A nanobody against a Larkinella DUF1508 protein, swap by swap

The target is a DUF1508 domain-containing protein from Larkinella, with this sequence: MYFIIEEAKSPSHYQVRLMTEKHQPLMNSELLSSKDACHRCIRMVKRAAAHTDNFIRWDIDKHCFNLHYGDDSQMIGAIKYKSAADRDEAINTSRLAIIEAPVEDYTTSMRQAA

The starting nanobody, numbered sequentially and not by an antibody scheme, is: EVKLVESGGGLVQPGGSLRLSCAASGSIYPLARMGWYRQTPGKQRDLVADINSVGSTNYGDSVKGRFTISRDNTKNTVYLQMNSLKPEDTAVYYCYGRASRYVQYWGQGTQVTVSS

This is the structural model for those sequences.
């Protein structure tokens, strides 16, 4: 599990994605205004993941979860689970892996938005 | 797009109670913050109460202790329990939702009238 920082399609905006080992997005941030905001997002997300109460379950179409990491800020779950049990297992397996996850900056090495 | 749909307004006597509801439709996940503003004739909108996705709340000074905000993330809905209503609580109550720092939504408003 690892974080990526990339340039968004929207000019002068960035996004943080939390990736699985299979290179699939687990969770995405909202648009962020700078790379400094991306790094702060990642630090806050790692801190938030230590507390199960920050994992917000939702079941509108499928079973999903978000991670609350600031007053008005959350990582939005991108994986739709077939059951609530599978979603809850994904929360449990992700908590410690998030805390230890390395960061890859795709904006510096490749100009990823191009 | 997110749509905010309000219900529960009406006419009530002083000292009475009302419960407002606001459901966010068109969203596939709980909004980061939801709440209520109110507007009296000739004045700007004032914060009544808001609540984030983990239940942290803010209240306007004039309603603190009388109003209680809550939310149900599974229904993407915010509630305002209004007790001990006073004539000065008479206003249009607007539901408010924030998906992010840059994206906010407003309901059309519901009238609350506190009068004998």
């Amino acid at each position: 599990m690892y974080f990526i920082i990339e340039e968004a399609k929207s000019p002068s905006h960035y996004q943080v994605r939390l990736m699985t080992e299979k290179h699939q997005p687990l969770m995405n941030s909202e648009l962020l205004s700078s790379k400094d905001a991306c790094h702060r997002c990642i630090r806050m997300v790692k801190r938030a993941a230590a507390h199960t109460d920050n994992f917000i379950r939702w079941d509108i179409d499928k079973h999903c979860f978000n991670l609350h990491y600031g007053d008005d800020s959350q990582m939005i779950g991108a994986i739709k689970y077939k059951s609530a049990a599978d979603r809850d297992e994904a929360i449990n397996t992700s908590r410690l892996a998030i805390i230890e996850a390395p960061v890859e900056d795709y904006t510096t090495s490749m100009r990823q938005a191009a | 797009e997110v749509k905010l749909v309000e219900s529960g307004g009406g006419l009530v006597q002083p000292g009475g109670s009302l419960r407002l509801s606001c459901a966010a439709s068109g969203s596939i996940y709980p909004l980061a913050r939801m709440g209520w503003y109110r507007q009296t004739p000739g004045k700007q909108r004032d914060l009544v109460a808001d609540i984030n996705s983990v239940g942290s709340t803010n209240y306007g000074d004039s309603v603190k202790g009388r109003f209680t905000i809550s939310r149900d993330n599974t229904k993407n809905t915010v509630y305002l329990q209004m007790n001990s209503l006073k004539p000065e609580d008479t206003a249009v109550y607007y539901c408010y939702g924030r998906a992010s720092r840059y994206v906010q939504y407003w309901g059309q408003g519901t009238q609350v009238t506190v009068s004998s």

All structures and changes in binding described here are computed predictions, not laboratory observations.

In round 1, with Y29G and S53G, the binder's predicted hold on the target is about unchanged. Tyr29 in CDR1 packs against the target's Trp58 and Ile76, and Ser53 in CDR2 hydrogen-bonds to its His68, whereas the glycines only graze the surface. New packing by the binder's Ala32 on target Gln74, and by its Asn52 on His68, may offset these losses. The starting design remains the incumbent, the best so far.

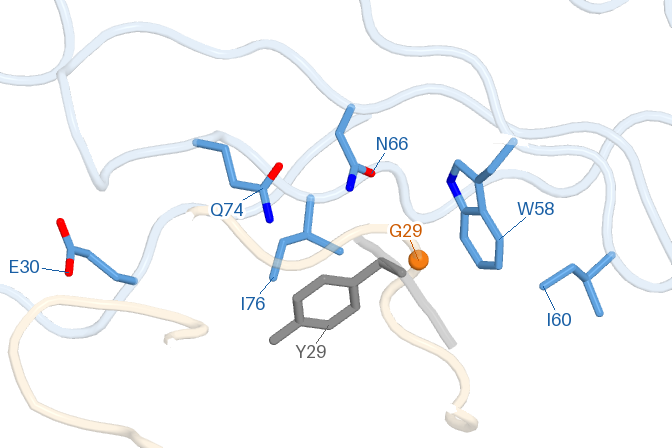
Y29G near target Trp58, Asn66, Gln74 and Ile76, with the old side chain in gray, the new one in orange and target residues in blue. Throughout, dashed lines are the polar contacts of just the one model drawn; a bond that most other predictions lack is treated as absent in the text.

For round 2, the model suggests that R33Q leaves affinity far lower than before. Arg33 in CDR1 forms a salt bridge with the target's Asp72 and a hydrogen bond to the backbone of Asp71. With glutamine, no reliable binding geometry emerges. Glutamine can donate hydrogen bonds but is neutral, so this acidic loop probably needs a positive partner. The swap is dropped.

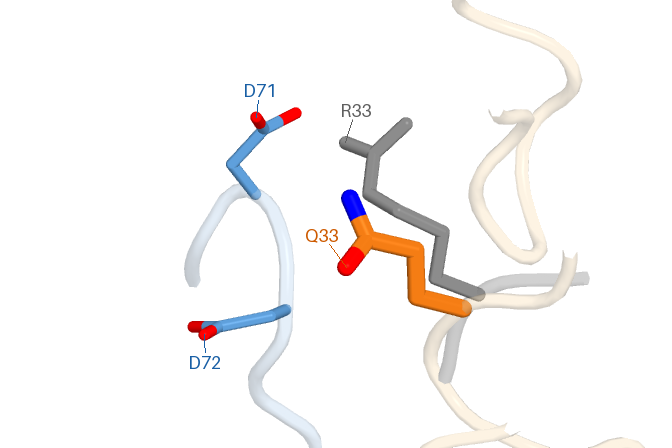
R33Q beside target Asp71 and Asp72.

In round 3, grafting S27E and Y102F onto the incumbent leaves its predicted grip much the same. Ser27 in CDR1 only brushes the target's Ile60, and glutamate brings a like charge near its Asp61. In CDR3, Tyr102 skims target His13 and Leu31, and phenylalanine skims just Leu31. Both positions seem too peripheral for these changes to matter, and neither swap is kept.

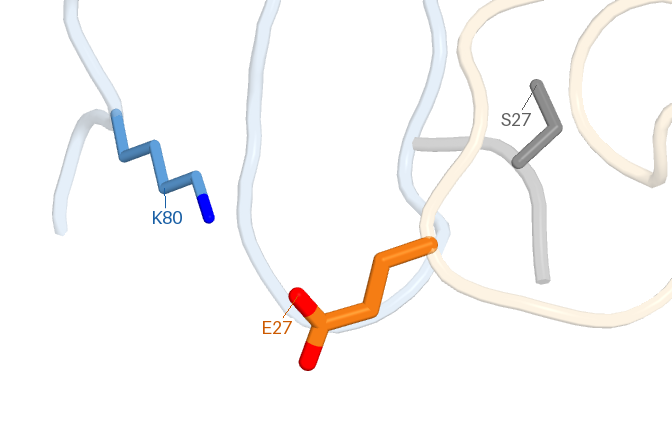
S27E with target Lys80, the old binder laid onto the new pose.

Following R33K, S53L and R101P in round 4, the complex shows improved predicted binding. Lys33 keeps the positive charge, packs against both target aspartates and moves the salt bridge from Asp72 to Asp71. Leu53 trades serine's hydrogen bond for packing on the target's Ile56, His68 and Gln74, a strand surface that plausibly suits a larger nonpolar side chain. In CDR3, Pro101 rests on Asp72, where arginine had no lasting contact.

The binder's Asn52 also gains a hydrogen bond to Asp71, while its framework Asn73 leaves Ile56. The swaps arrive together, so none can take the credit alone. All three pass into the new incumbent.

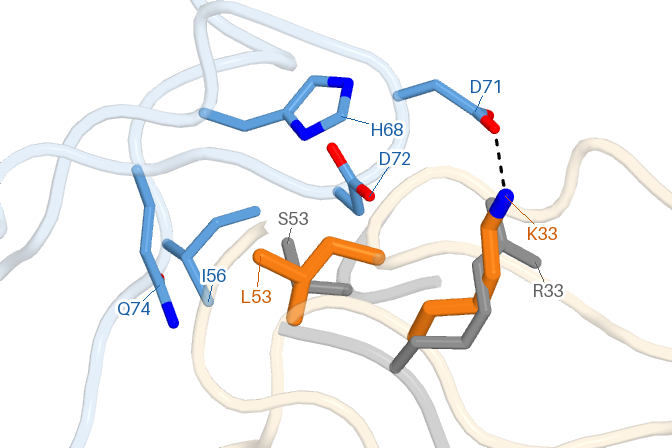
S53L and R33K among target Ile56, His68, Asp71, Asp72 and Gln74.

Round 5 brings Y29M and L53S, and computed affinity falls below the incumbent's. Met29 still packs on the target's Trp58 and Ile76 but loses tyrosine's contact with Gln74. Ser53 scarcely reaches the patch that leucine covered. Thinner packing at either site could be responsible, and new contacts from binder Ala32 to Gln74 and Pro101 to Glu30 do not make up for it. Both swaps are discarded.

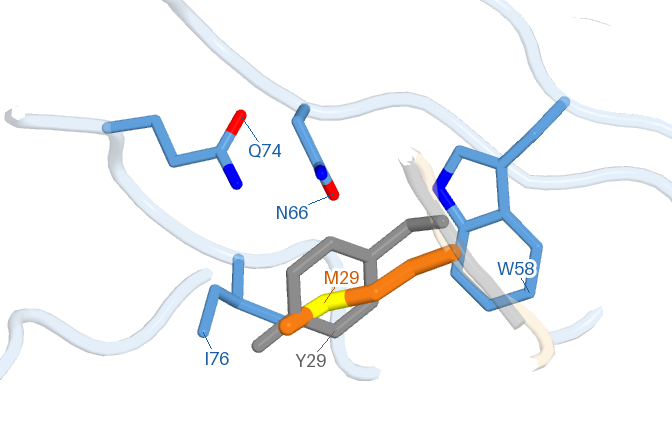
Y29M near target Trp58, Asn66, Gln74 and Ile76.

If the binder receives L31R, R98K and Y102N, as in round 6, it is expected to bind far less strongly. In the incumbent, Leu31 of CDR1 and Tyr102 make only glancing contact, while Arg98 of CDR3 forms a salt bridge with the target's Asp72. The variant cannot be placed with confidence, so no new contacts point to a culprit. A residue that hardly touches the target may still support its own loop. The incumbent stays.

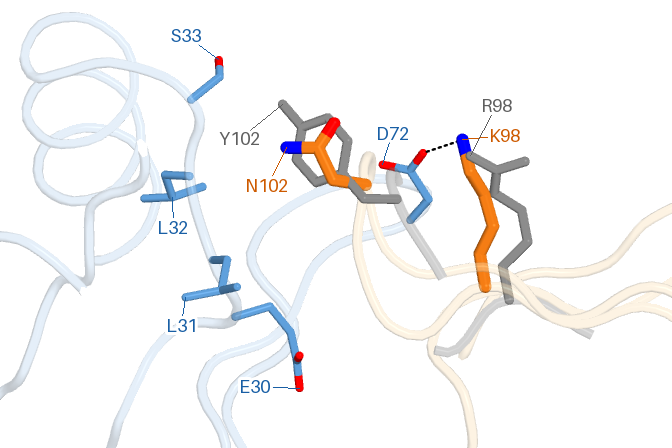
Y102N and R98K with target Glu30, Leu31, Ser33 and Asp72.

With Y29F, N52T and P101V in round 7, the modelled hold loosens sharply, and no dependable pose remains. Phenylalanine lacks the hydroxyl of Tyr29, and valine lacks the ring that restrains Pro101 beside the target's Asp72. Threonine replaces Asn52, which packs on target His68 and hydrogen-bonds to Asp71, and it may be too short to do the same. Their effects cannot be separated, and none is retained.

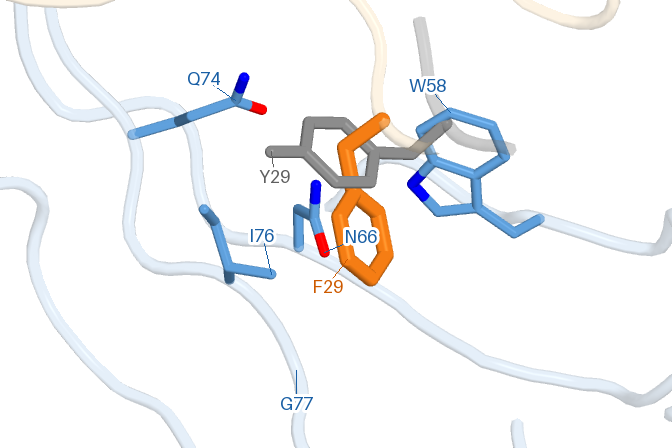
Y29F beside target Trp58, Asn66, Gln74 and Ile76.

In round 8, the model suggests that Y29K leaves affinity far below the incumbent's. Tyrosine lies against the target's Trp58, Gln74 and Ile76, whereas the lysine variant has no convincing placement. Glycine was tolerated here alongside S53G in the starting design, so the trouble may be less the missing ring than a charge placed on a largely nonpolar patch. Tyr29 stays.

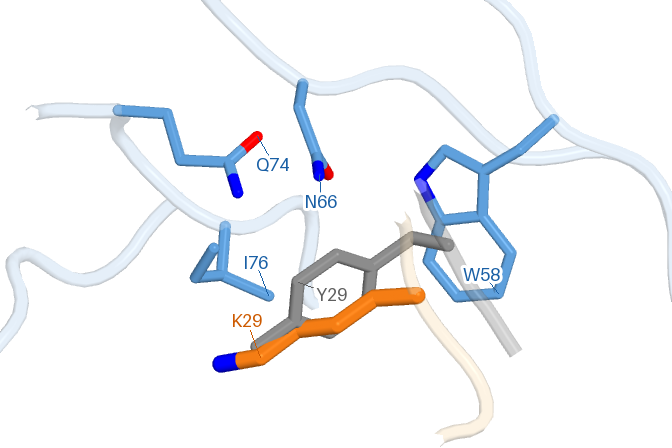
Y29K near target Trp58, Asn66, Gln74 and Ile76.

Adding N52K and V54S to the incumbent in round 9 greatly weakens its predicted grip. Both original CDR2 residues pack on the target's His68, with Asn52 also bonding to Asp71, and the variant yields no trustworthy structure for the complex. Lysine might seem a natural partner for an aspartate, but it could be too long for this spot, and serine gives up valine's nonpolar surface. Neither goes forward.

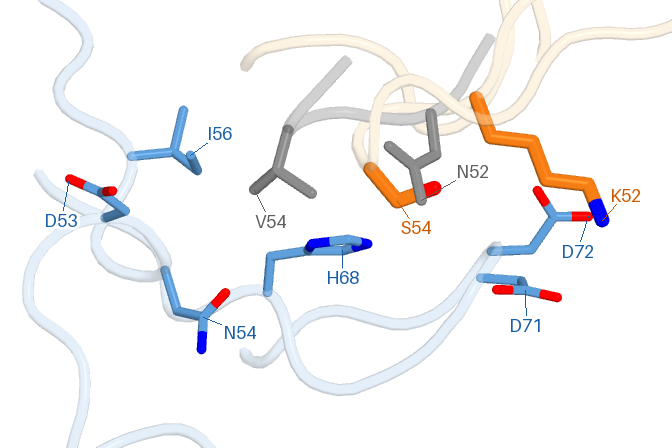
V54S and N52K around target Ile56, His68, Asp71 and Asp72.

Following Y29F and S100D in round 10, predicted binding is severely impaired, again without a reliable pose. Ser100 in CDR3 packs on the target's Glu30, so aspartate there risks repulsion. However, Y29F has now appeared in two heavy losses and never alone, so removing the hydroxyl from the ring beside target Trp58 could also contribute. The incumbent is unchanged.

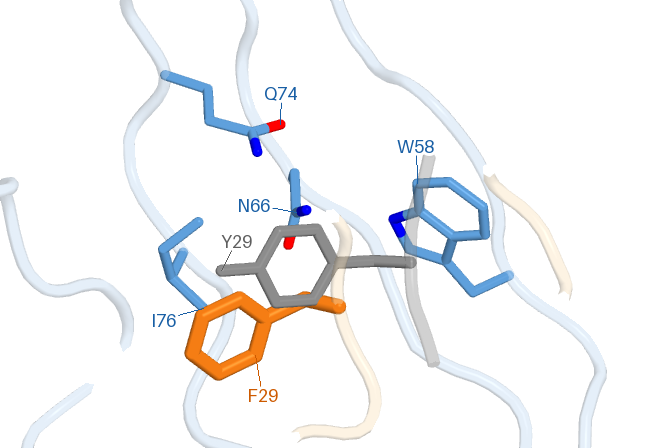
Y29F with target Trp58, Asn66, Gln74 and Ile76.

Round 11 tries N52G alone, and computed affinity drops steeply. Glycine keeps neither the packing on target His68 nor the hydrogen bond to Asp71. The binder's Lys33 also loses its salt bridge and its packing on the aspartates, although its Asn73 returns to target Ile56. Asn52 thus appears to hold its neighbour in position as well as making contacts itself, which fits the losses with threonine and lysine. The asparagine stays.

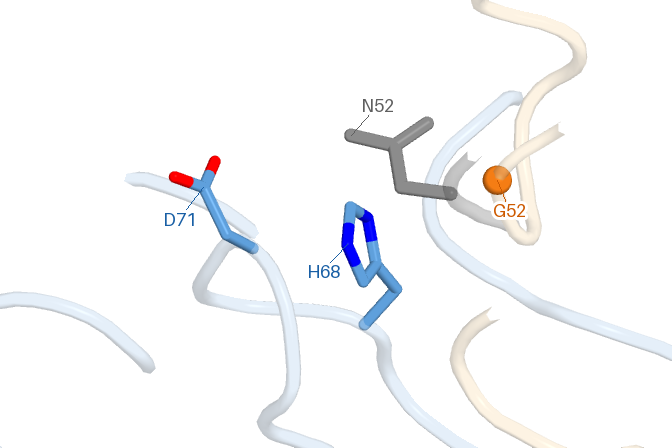
N52G beside target His68 and Asp71.

If R98K is made on its own, as in round 12, the binder is predicted to bind more strongly. Arginine and lysine both form a salt bridge with the target's Asp72, so the contacts do not explain the gain. The result does suggest that the collapse in round 6 involved L31R, Y102N or the combination, and not lysine by itself. Lys98 joins the incumbent.

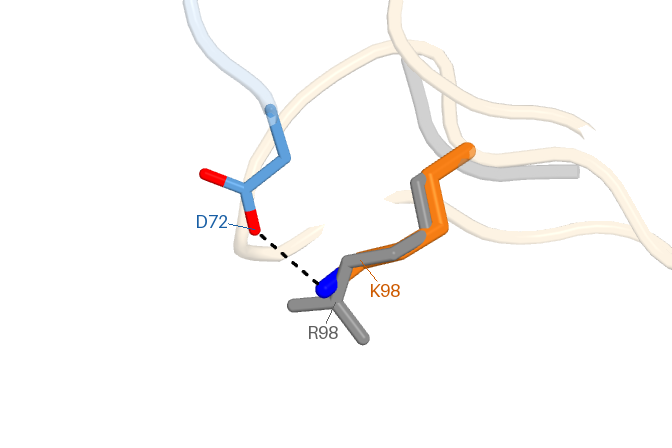
R98K next to target Asp72.

With P30L in round 13, the predicted hold becomes much looser. Pro30 in CDR1 packs on the target's Ile56 and makes a backbone hydrogen bond to Gln74. Leucine keeps that bond but packs on Ile76 instead, and binder Tyr29 and Leu31 gain backbone bonds to Gln74, with Tyr29 also bonding to Asn66. These extra bonds accompany a loss, so proline's value may lie in fixing the loop's shape. Pro30 is retained.

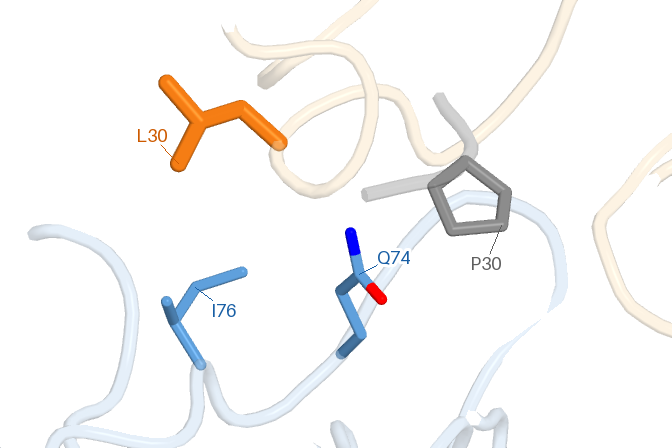
P30L near target Gln74 and Ile76, the old binder laid onto the new pose.

For round 14, the model suggests that I28L and S100N leave affinity higher than before. Ile28 in CDR1 packs on the target's Trp58, and leucine, which branches farther from the backbone, reaches Ile60 as well. Asn100 packs on target Glu30 as serine did and remains uncharged. The wider nonpolar contact is a plausible source of the gain, though it is not tested separately. Both swaps enter the incumbent.

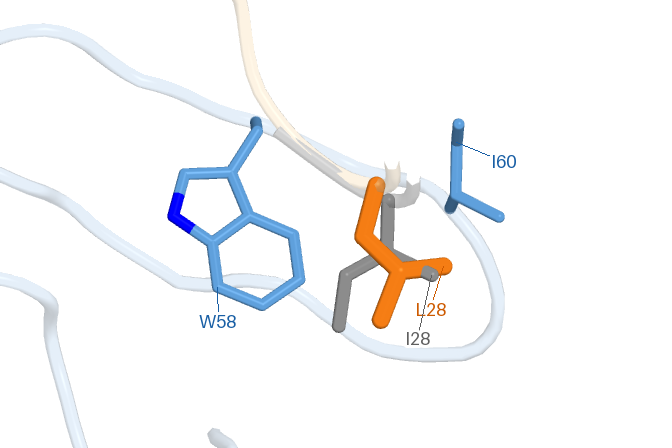
I28L against target Trp58 and Ile60.

In round 15, introducing L28I, K98R and A99V greatly loosens the modelled grip. Ile28 gives up the target's Ile60, while Arg98 keeps the salt bridge to Asp72. Val99 in CDR3, like alanine, only skims the target. Binder Lys33 stops packing on Asp71, and Asn73 regains target Ile56. Two swaps undo parts of earlier gains, but the added bulk at 99 could also disturb the loop. None is kept.

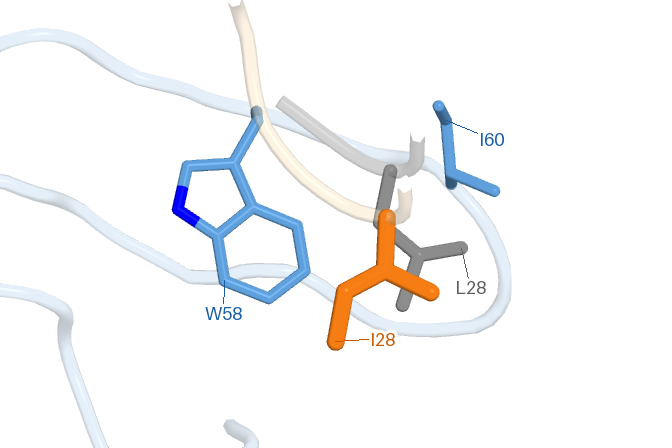
L28I beside target Trp58 and Ile60.

Following P30L and L53V in round 16, the complex shows much poorer predicted binding. This time Leu30 packs on the target's Ile56 and Trp58 and keeps its backbone bond to Gln74, but binder Leu28 slips off Ile60. The shorter Val53 holds Ile56 and His68 but loses Gln74, which binder Ala32 picks up. P30L was already costly alone, so valine's share is uncertain. The incumbent stands.

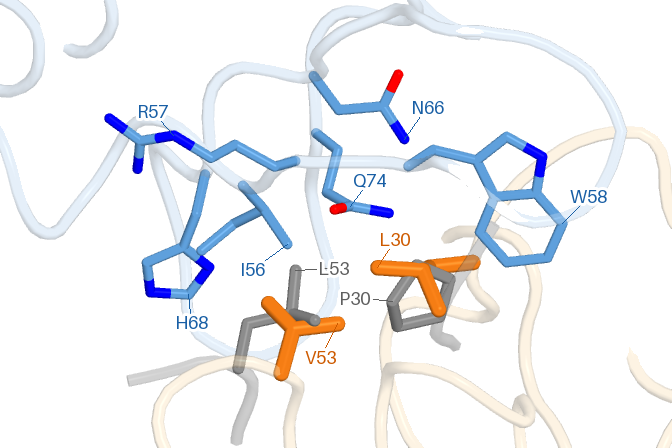
P30L and L53V among target Ile56, Trp58, His68 and Gln74.

The best design overall is the one from round 14, carrying I28L, R33K, S53L, R98K, S100N and R101P. It is predicted to bind far better than the start, with a confidently modelled interface. Its sequence is: EVKLVESGGGLVQPGGSLRLSCAASGSLYPLAKMGWYRQTPGKQRDLVADINLVGSTNYGDSVKGRFTISRDNTKNTVYLQMNSLKPEDTAVYYCYGKANPYVQYWGQGTQVTVSS

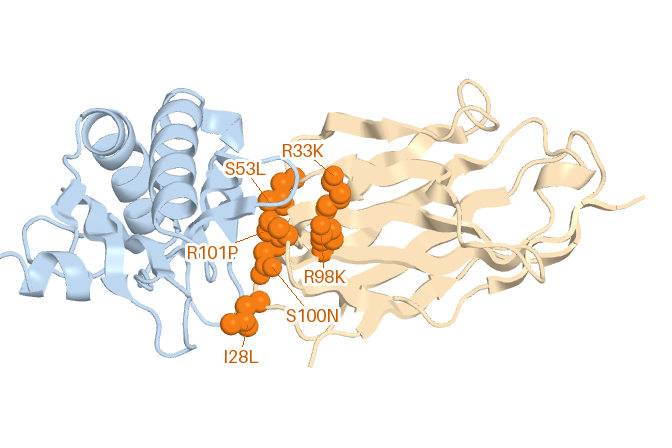
The whole final complex, with the target in pale blue, the binder in pale orange and side chains that differ from the start as orange spheres.

The predictions favor a binder that meets the target's acidic loop with positive charge: Lys33 facing Asp71 and Lys98 facing Asp72. They also favor Asn52, which links His68 and Asp71 and appears to steady Lys33. Over the target's strands and nearby Ile60, they favor nonpolar and aromatic packing, with Leu28 on Trp58 and Ile60, Tyr29 on Trp58, Asn66 and Ile76, and Leu53 on Ile56, His68 and Gln74, with Val54 alongside. Pro30 is preferred against Ile56, its backbone bonded to Gln74. In CDR3, the best design sets neutral Asn100 against Glu30 and Pro101 against Asp72.

The clearest things to avoid, each predicted to be costly alone, are glutamine at binder position 33, lysine at 29, leucine at 30 and glycine at 52. Smaller side chains at 53 and an acid at 100 also look unfavorable, though that evidence comes only from combined swaps.